# A nanobody against a Big-1 domain-containing protein

A phenylalanine on a loop is the landmark of this site on a Big-1 domain-containing protein from Planctomycetota. Beside it run strands bearing a methionine, a glutamate and a leucine. The binder is a 121-residue nanobody, numbered sequentially rather than by an antibody scheme. Every structure and binding outcome here is computed, not measured.

Target: MKLVNRKSMFFYLMCIGILFMNSCAQTPPYGEAIKIIVTPHKLSICSGSEDTIFVKLLDKEGGPLFGMEVKAVSTSPTVATVTPGALTDATGKATFTVKGISPGATTIVLSVAGQKATMEVIFIEH

Starting nanobody: QVQLQESGGGLVQAGGSLRLSCAASGRTFSDYSVGWFRQAPGKEREFVAAISSSGSITNYADSVKGRFTISRDNAKNTVYLQMNSLKPEDTAVYYCAARNGSIYDYKKVYWGQGTQVTVSS

Each variant mutates the incumbent, the best design so far, and is compared with it.

## CDR2 and the strand around target L87

Q: Binder I51, in CDR2, only grazes target L87. Does I51W weaken or strengthen the predicted association?

A: It weakens it greatly, and the starting design stays. No reliable bound arrangement emerges. With so little contact to lose, the likelier problem is that tryptophan's bulk disturbs the shape of CDR2.

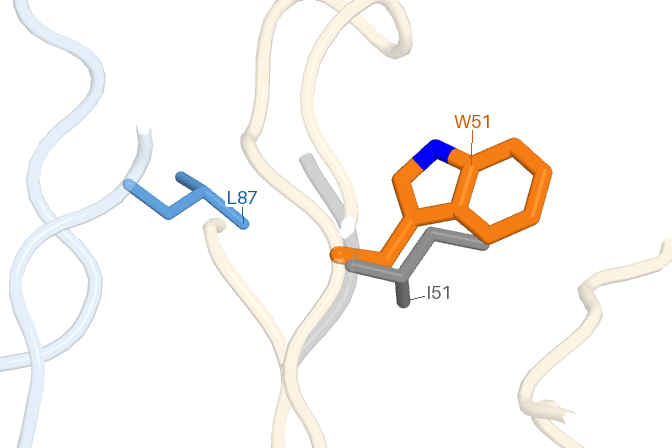
I51W laid onto the earlier pose near target L87, with the old side chain gray, the new one orange and target residues blue. The close-ups each come from a single predicted structure, whose polar contacts are dashed; a bond that most other predictions lack is treated as absent in the text.

Q: Binder N59, also in CDR2, hydrogen-bonds to the backbone of target L87. How does N59L stack up against the incumbent?

A: It is ahead in predicted binding and is carried forward. Leucine gives up the hydrogen bond but packs against target L87 and D89, suggesting that this spot rewards nonpolar contact. In CDR3, binder Y106 picks up target A33, while contacts with target P29 and G31 disappear.

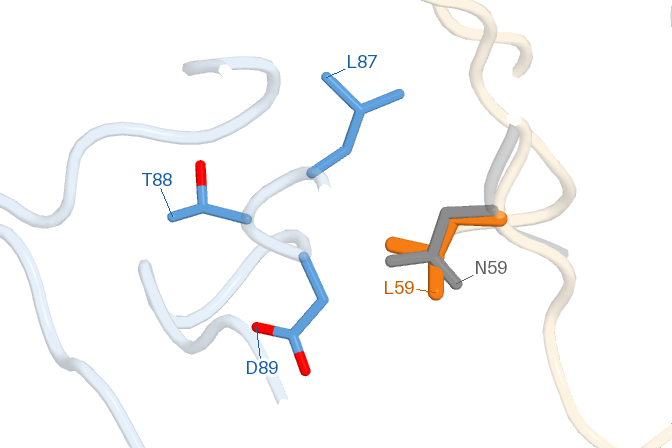
N59L beside target L87, T88 and D89.

Q: Binder L59 now rests on target L87 and D89. Does L59Y improve predicted binding?

A: No, it is a large regression, and leucine stays. The complex has no trustworthy pose. A long, rigid aromatic side chain probably does not fit where leucine does.

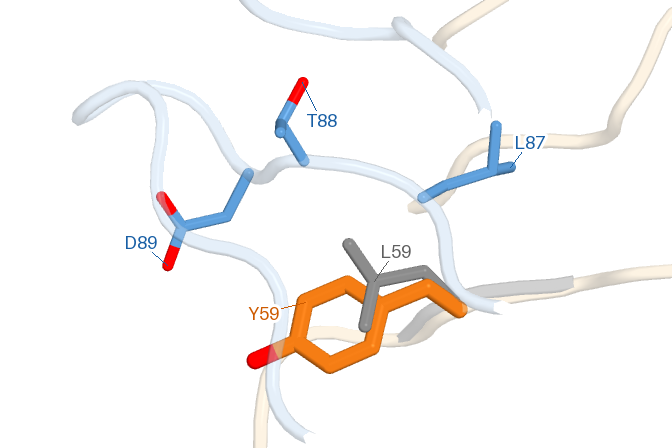
L59Y laid onto the earlier pose beside target L87, T88 and D89.

Q: Binder I57, in CDR2, lies against target E69, G85, A86 and L87. Does I57V weaken or strengthen the modelled association?

A: It does neither, so isoleucine remains. Valine reaches the same residues, although binder S52 loses touch with target L87. A slightly smaller branched side chain seems sufficient here.

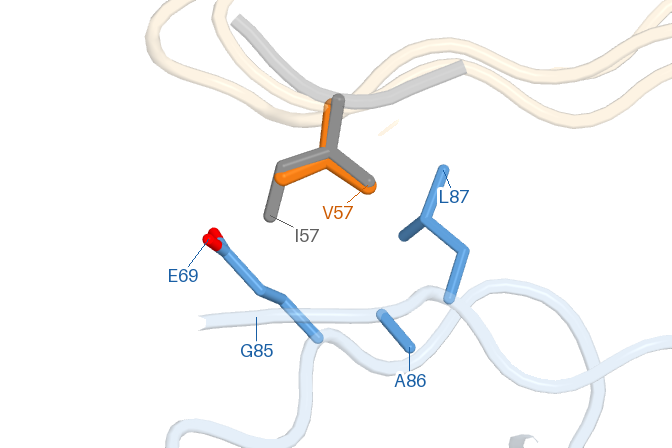
I57V against target E69, G85, A86 and L87.

## Around target E69

Q: Binder G101, in CDR3, just brushes target M68 and A113. How does G101Q compare with the incumbent?

A: It comes out ahead in the prediction and becomes the incumbent. Glutamine hydrogen-bonds to the backbone of target G67 and E69 and packs against E69. Binder S52 also settles on that glutamate, and binder S53 bonds to it through both backbone and side chain. Some packing is lost: binder I57 on target E69, binder R99 on target F66 and binder Y106 on target A33. The new polar network, made possible by an amide where glycine has no side chain, plausibly outweighs these losses.

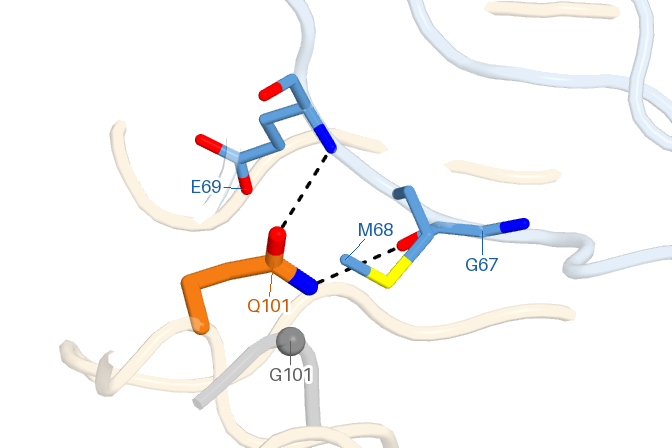
G101Q alongside target G67, M68 and E69.

Q: Binder S53, in CDR2, holds target E69 by backbone and side-chain hydrogen bonds. Is S53W an improvement in predicted binding?

A: No, it is far worse and is dropped. Tryptophan still bonds to target E69, but the bond from the binder's backbone goes. Binder S52 and Q101 stop packing on the glutamate as I57 returns to it, and binder Y106 leaves target A113. The large ring appears to unsettle the close fit around the glutamate.

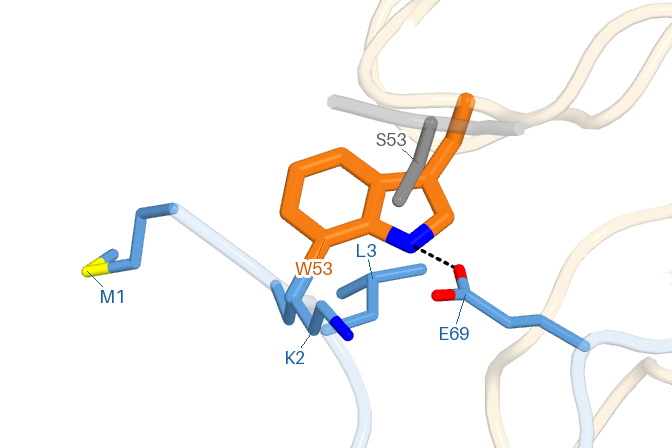
S53W with target E69, M1, K2 and L3.

## The periphery and the loop bearing target F66

Q: Binder T28 in CDR1 and Y104 in CDR3 have no lasting contact with the target. Does T28S+Y104P weaken or strengthen the computed association?

A: Neither, and the pair is not kept. The new residues also make no stable contact, consistent with positions outside the working interface.

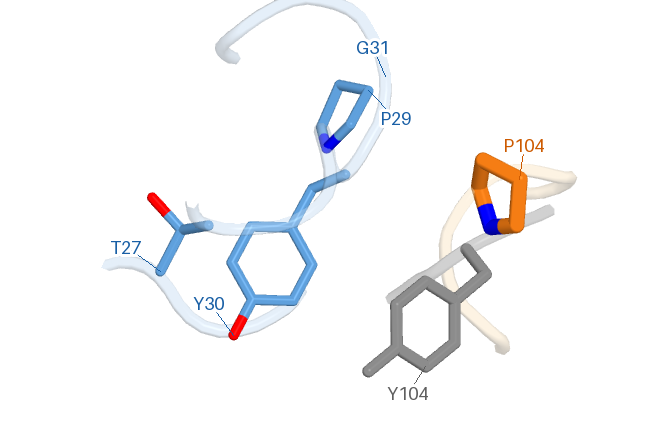
Y104P near target T27, P29, Y30 and G31.

Q: Binder A50, in CDR2, has only glancing contact with target L87. Where does A50I stand against the incumbent?

A: It is roughly level in predicted binding, so alanine stays. Isoleucine reaches target G67. There seems to be room for it, but the added contact brings no evident benefit.

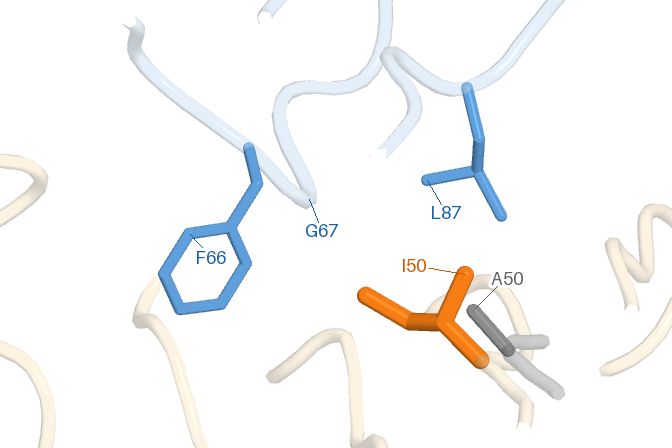
A50I near target F66, G67 and L87.

Q: Binder R99, in CDR3, hydrogen-bonds to the backbone of target F66 and lies against target M68. Does R99Y improve modelled binding?

A: No, it is a plain regression, and arginine stays. Tyrosine packs on target F66 but loses both of arginine's interactions, and the pose shifts. Binder F47, I57 and Y106 gain contacts with target F66, E69 and D59, respectively. However, binder S52 and Q101 stop packing on target E69, and binder S53 loses its backbone bond to it. Aromatic packing apparently cannot replace arginine's role in seating the binder.

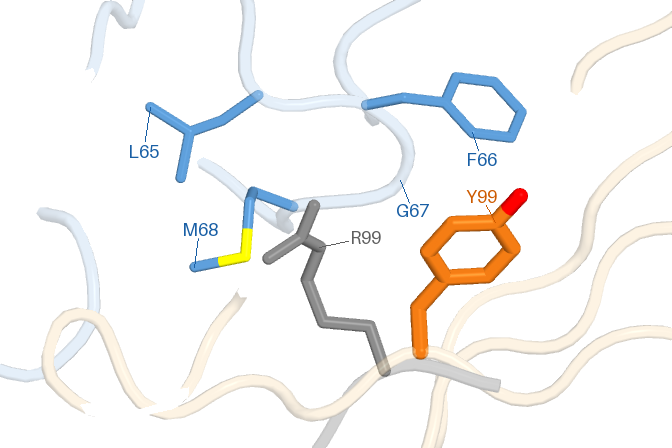
R99Y beside target L65, F66, G67 and M68.

Q: With binder R99 still bridging target F66 and M68, does R99S weaken or strengthen the predicted association?

A: It weakens it sharply and is discarded. Serine keeps a bond to the backbone of target F66 and packs against that residue, but misses M68. Binder S52 and S53 lose their hold on target E69, while binder I57 gains E69 and binder Y106 gains target L65. The backbone bond alone is evidently not enough. Both replacements lose M68 and disturb the E69 network, suggesting that arginine's long reach supports both.

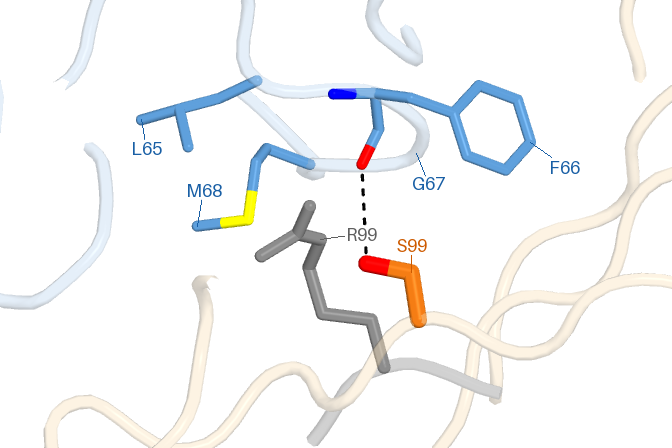
R99S beside target L65, F66, G67 and M68.

## CDR3 and CDR2 across the site

Q: Binder Y104 has no persistent target contact, while binder K107, also in CDR3, packs against target E32 and forms a salt bridge with it. How does Y104N+K107N stack up?

A: It is about level in the prediction and is not adopted. Binder N104 skims target Y30, and binder N107 skims target E32. The salt bridge seems dispensable, as those exposed to water often are.

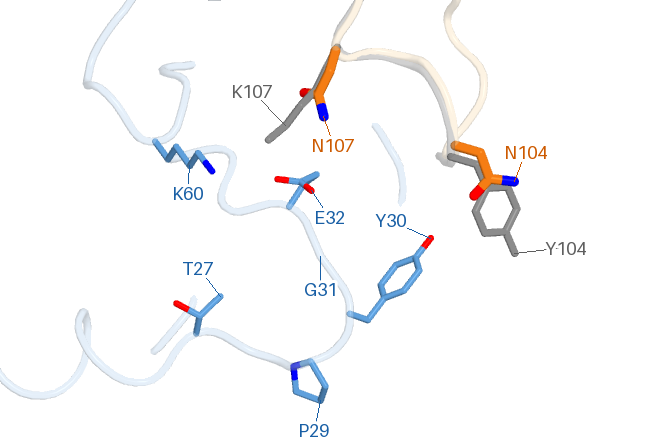
Y104N+K107N near target P29, Y30, E32 and K60.

Q: Binder S53 hydrogen-bonds to target E69, and binder I57 covers target G85 and A86. Does S53Y+I57V improve predicted binding?

A: No, it falls far behind, and the incumbent stands. Tyrosine packs on target E69 and bonds to target K71, but serine's bonds to the glutamate are gone. Valine keeps its position's contacts and adds target L87, while binder Y106 leaves target A113. Because I57V alone is neutral in an earlier design and S53W also fares badly, bulk at binder position 53 is the likelier cause.

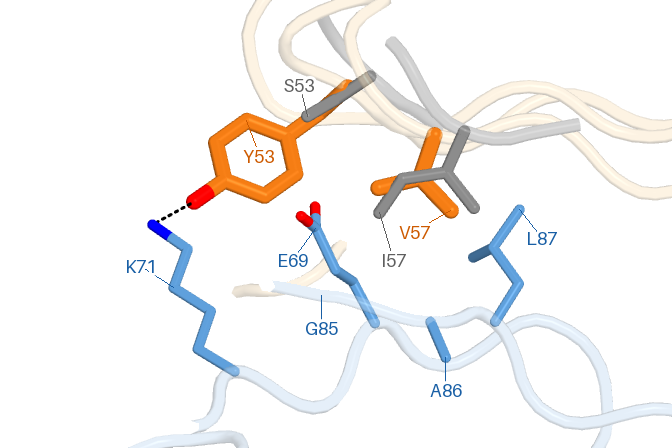
S53Y+I57V with target E69, K71, G85, A86 and L87.

Q: Binder Y106, in CDR3, bonds to the backbone of target E32 and packs on target I34, M68 and A113. Does Y106K weaken or strengthen the modelled association?

A: It does neither, and tyrosine is retained. Lysine trades all those contacts for packing against target D59. Opposite charges might compensate somewhat, but the contacts do not really explain why the loss costs so little.

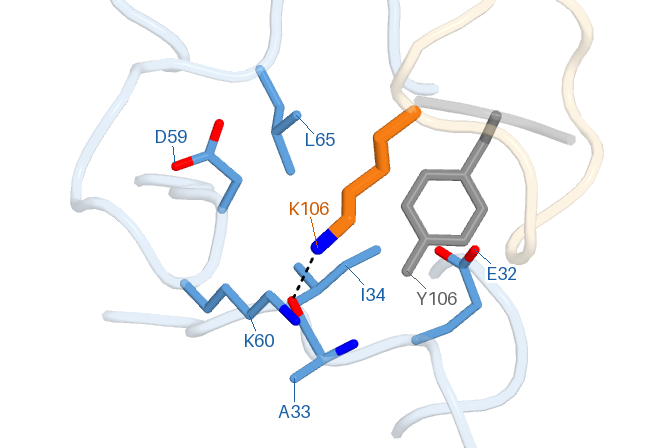
Y106K, with the old binder laid onto the new pose, near target E32, I34, D59 and L65.

Q: Neither binder N100 nor Y104, both in CDR3, stays in touch with the target. How does N100S+Y104P compare with the incumbent?

A: It is ahead in predicted binding, and both mutations are carried forward. Neither new residue makes a lasting contact, so the interface offers no explanation. The pair may favor a useful CDR3 shape, since proline restricts the backbone. Y104P brings no gain alongside T28S, but N100S is never tried alone, so neither can take sole credit.

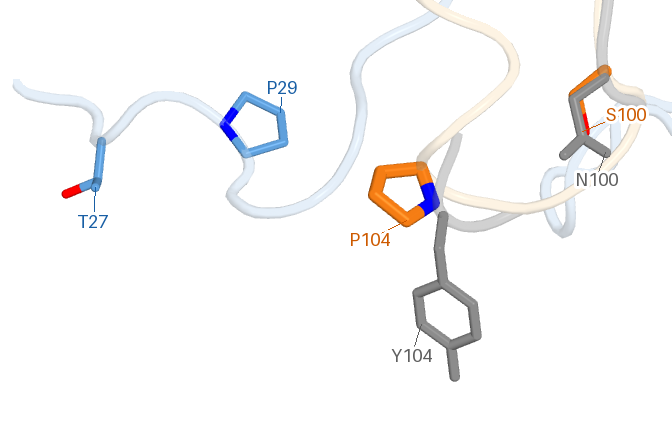
N100S+Y104P with target T27 and P29.

Q: Binder L59 packs on target L87 and D89, while binder K107 now only grazes target A33. Does L59M+K107L improve computed binding?

A: No, it is neither better nor worse, so the incumbent stays. Methionine keeps leucine's contacts, and binder L107 has no stable partner. Binder S52 and I57 gain target L87, while binder F47 loses target A90. A flexible nonpolar chain seems to fit at binder position 59, where tyrosine apparently does not.

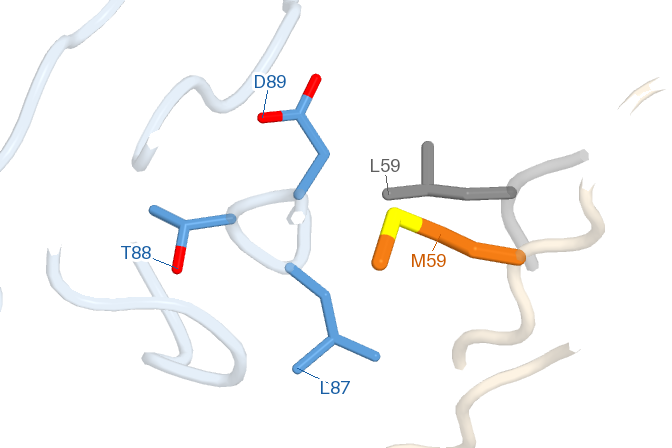
L59M beside target L87, T88 and D89.

## What this target wants from a binder

The best design carries N59L+N100S+G101Q+Y104P. It is predicted to bind far better than the start, with a confidently modelled interface.

Final nanobody: QVQLQESGGGLVQAGGSLRLSCAASGRTFSDYSVGWFRQAPGKEREFVAAISSSGSITLYADSVKGRFTISRDNAKNTVYLQMNSLKPEDTAVYYCAARSQSIPDYKKVYWGQGTQVTVSS

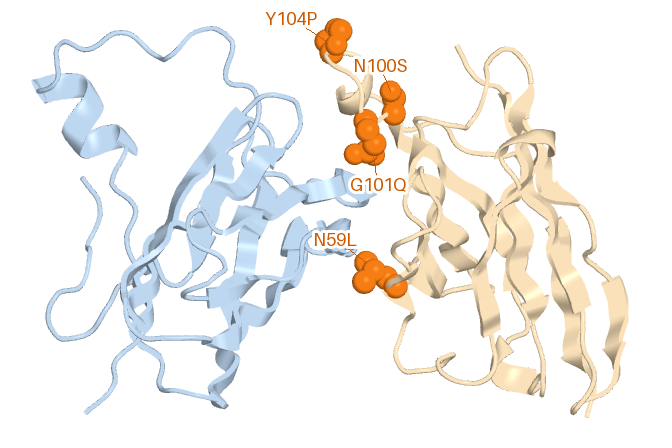
The whole final complex, with the target pale blue, the binder pale orange and side chains that differ from the start as orange spheres.

The predictions favor a polar grip on the target stretch from F66 to E69. That means arginine at binder 99 to reach the F66 backbone and M68, glutamine at binder 101 to bond with the G67 and E69 backbone, and a small serine at binder 53 to hold the glutamate.

Along target G85 to D89, they favor medium-sized nonpolar side chains: leucine or methionine at binder 59, and isoleucine or valine at binder 57. Binder F37 and V109 pack on target F66, binder F47 on target A90 and binder I103 on target A113, while binder S33 bonds to the backbone of target G67, although none of these is tested by mutation.

Binder positions 28, 50, 104, 106 and 107 tolerate the changes tried, and N100S+Y104P is favored as a pair. The predictions argue against tryptophan at binder 51, large aromatics at binder 53, tyrosine at binder 59, and exchanging binder R99 for tyrosine or serine.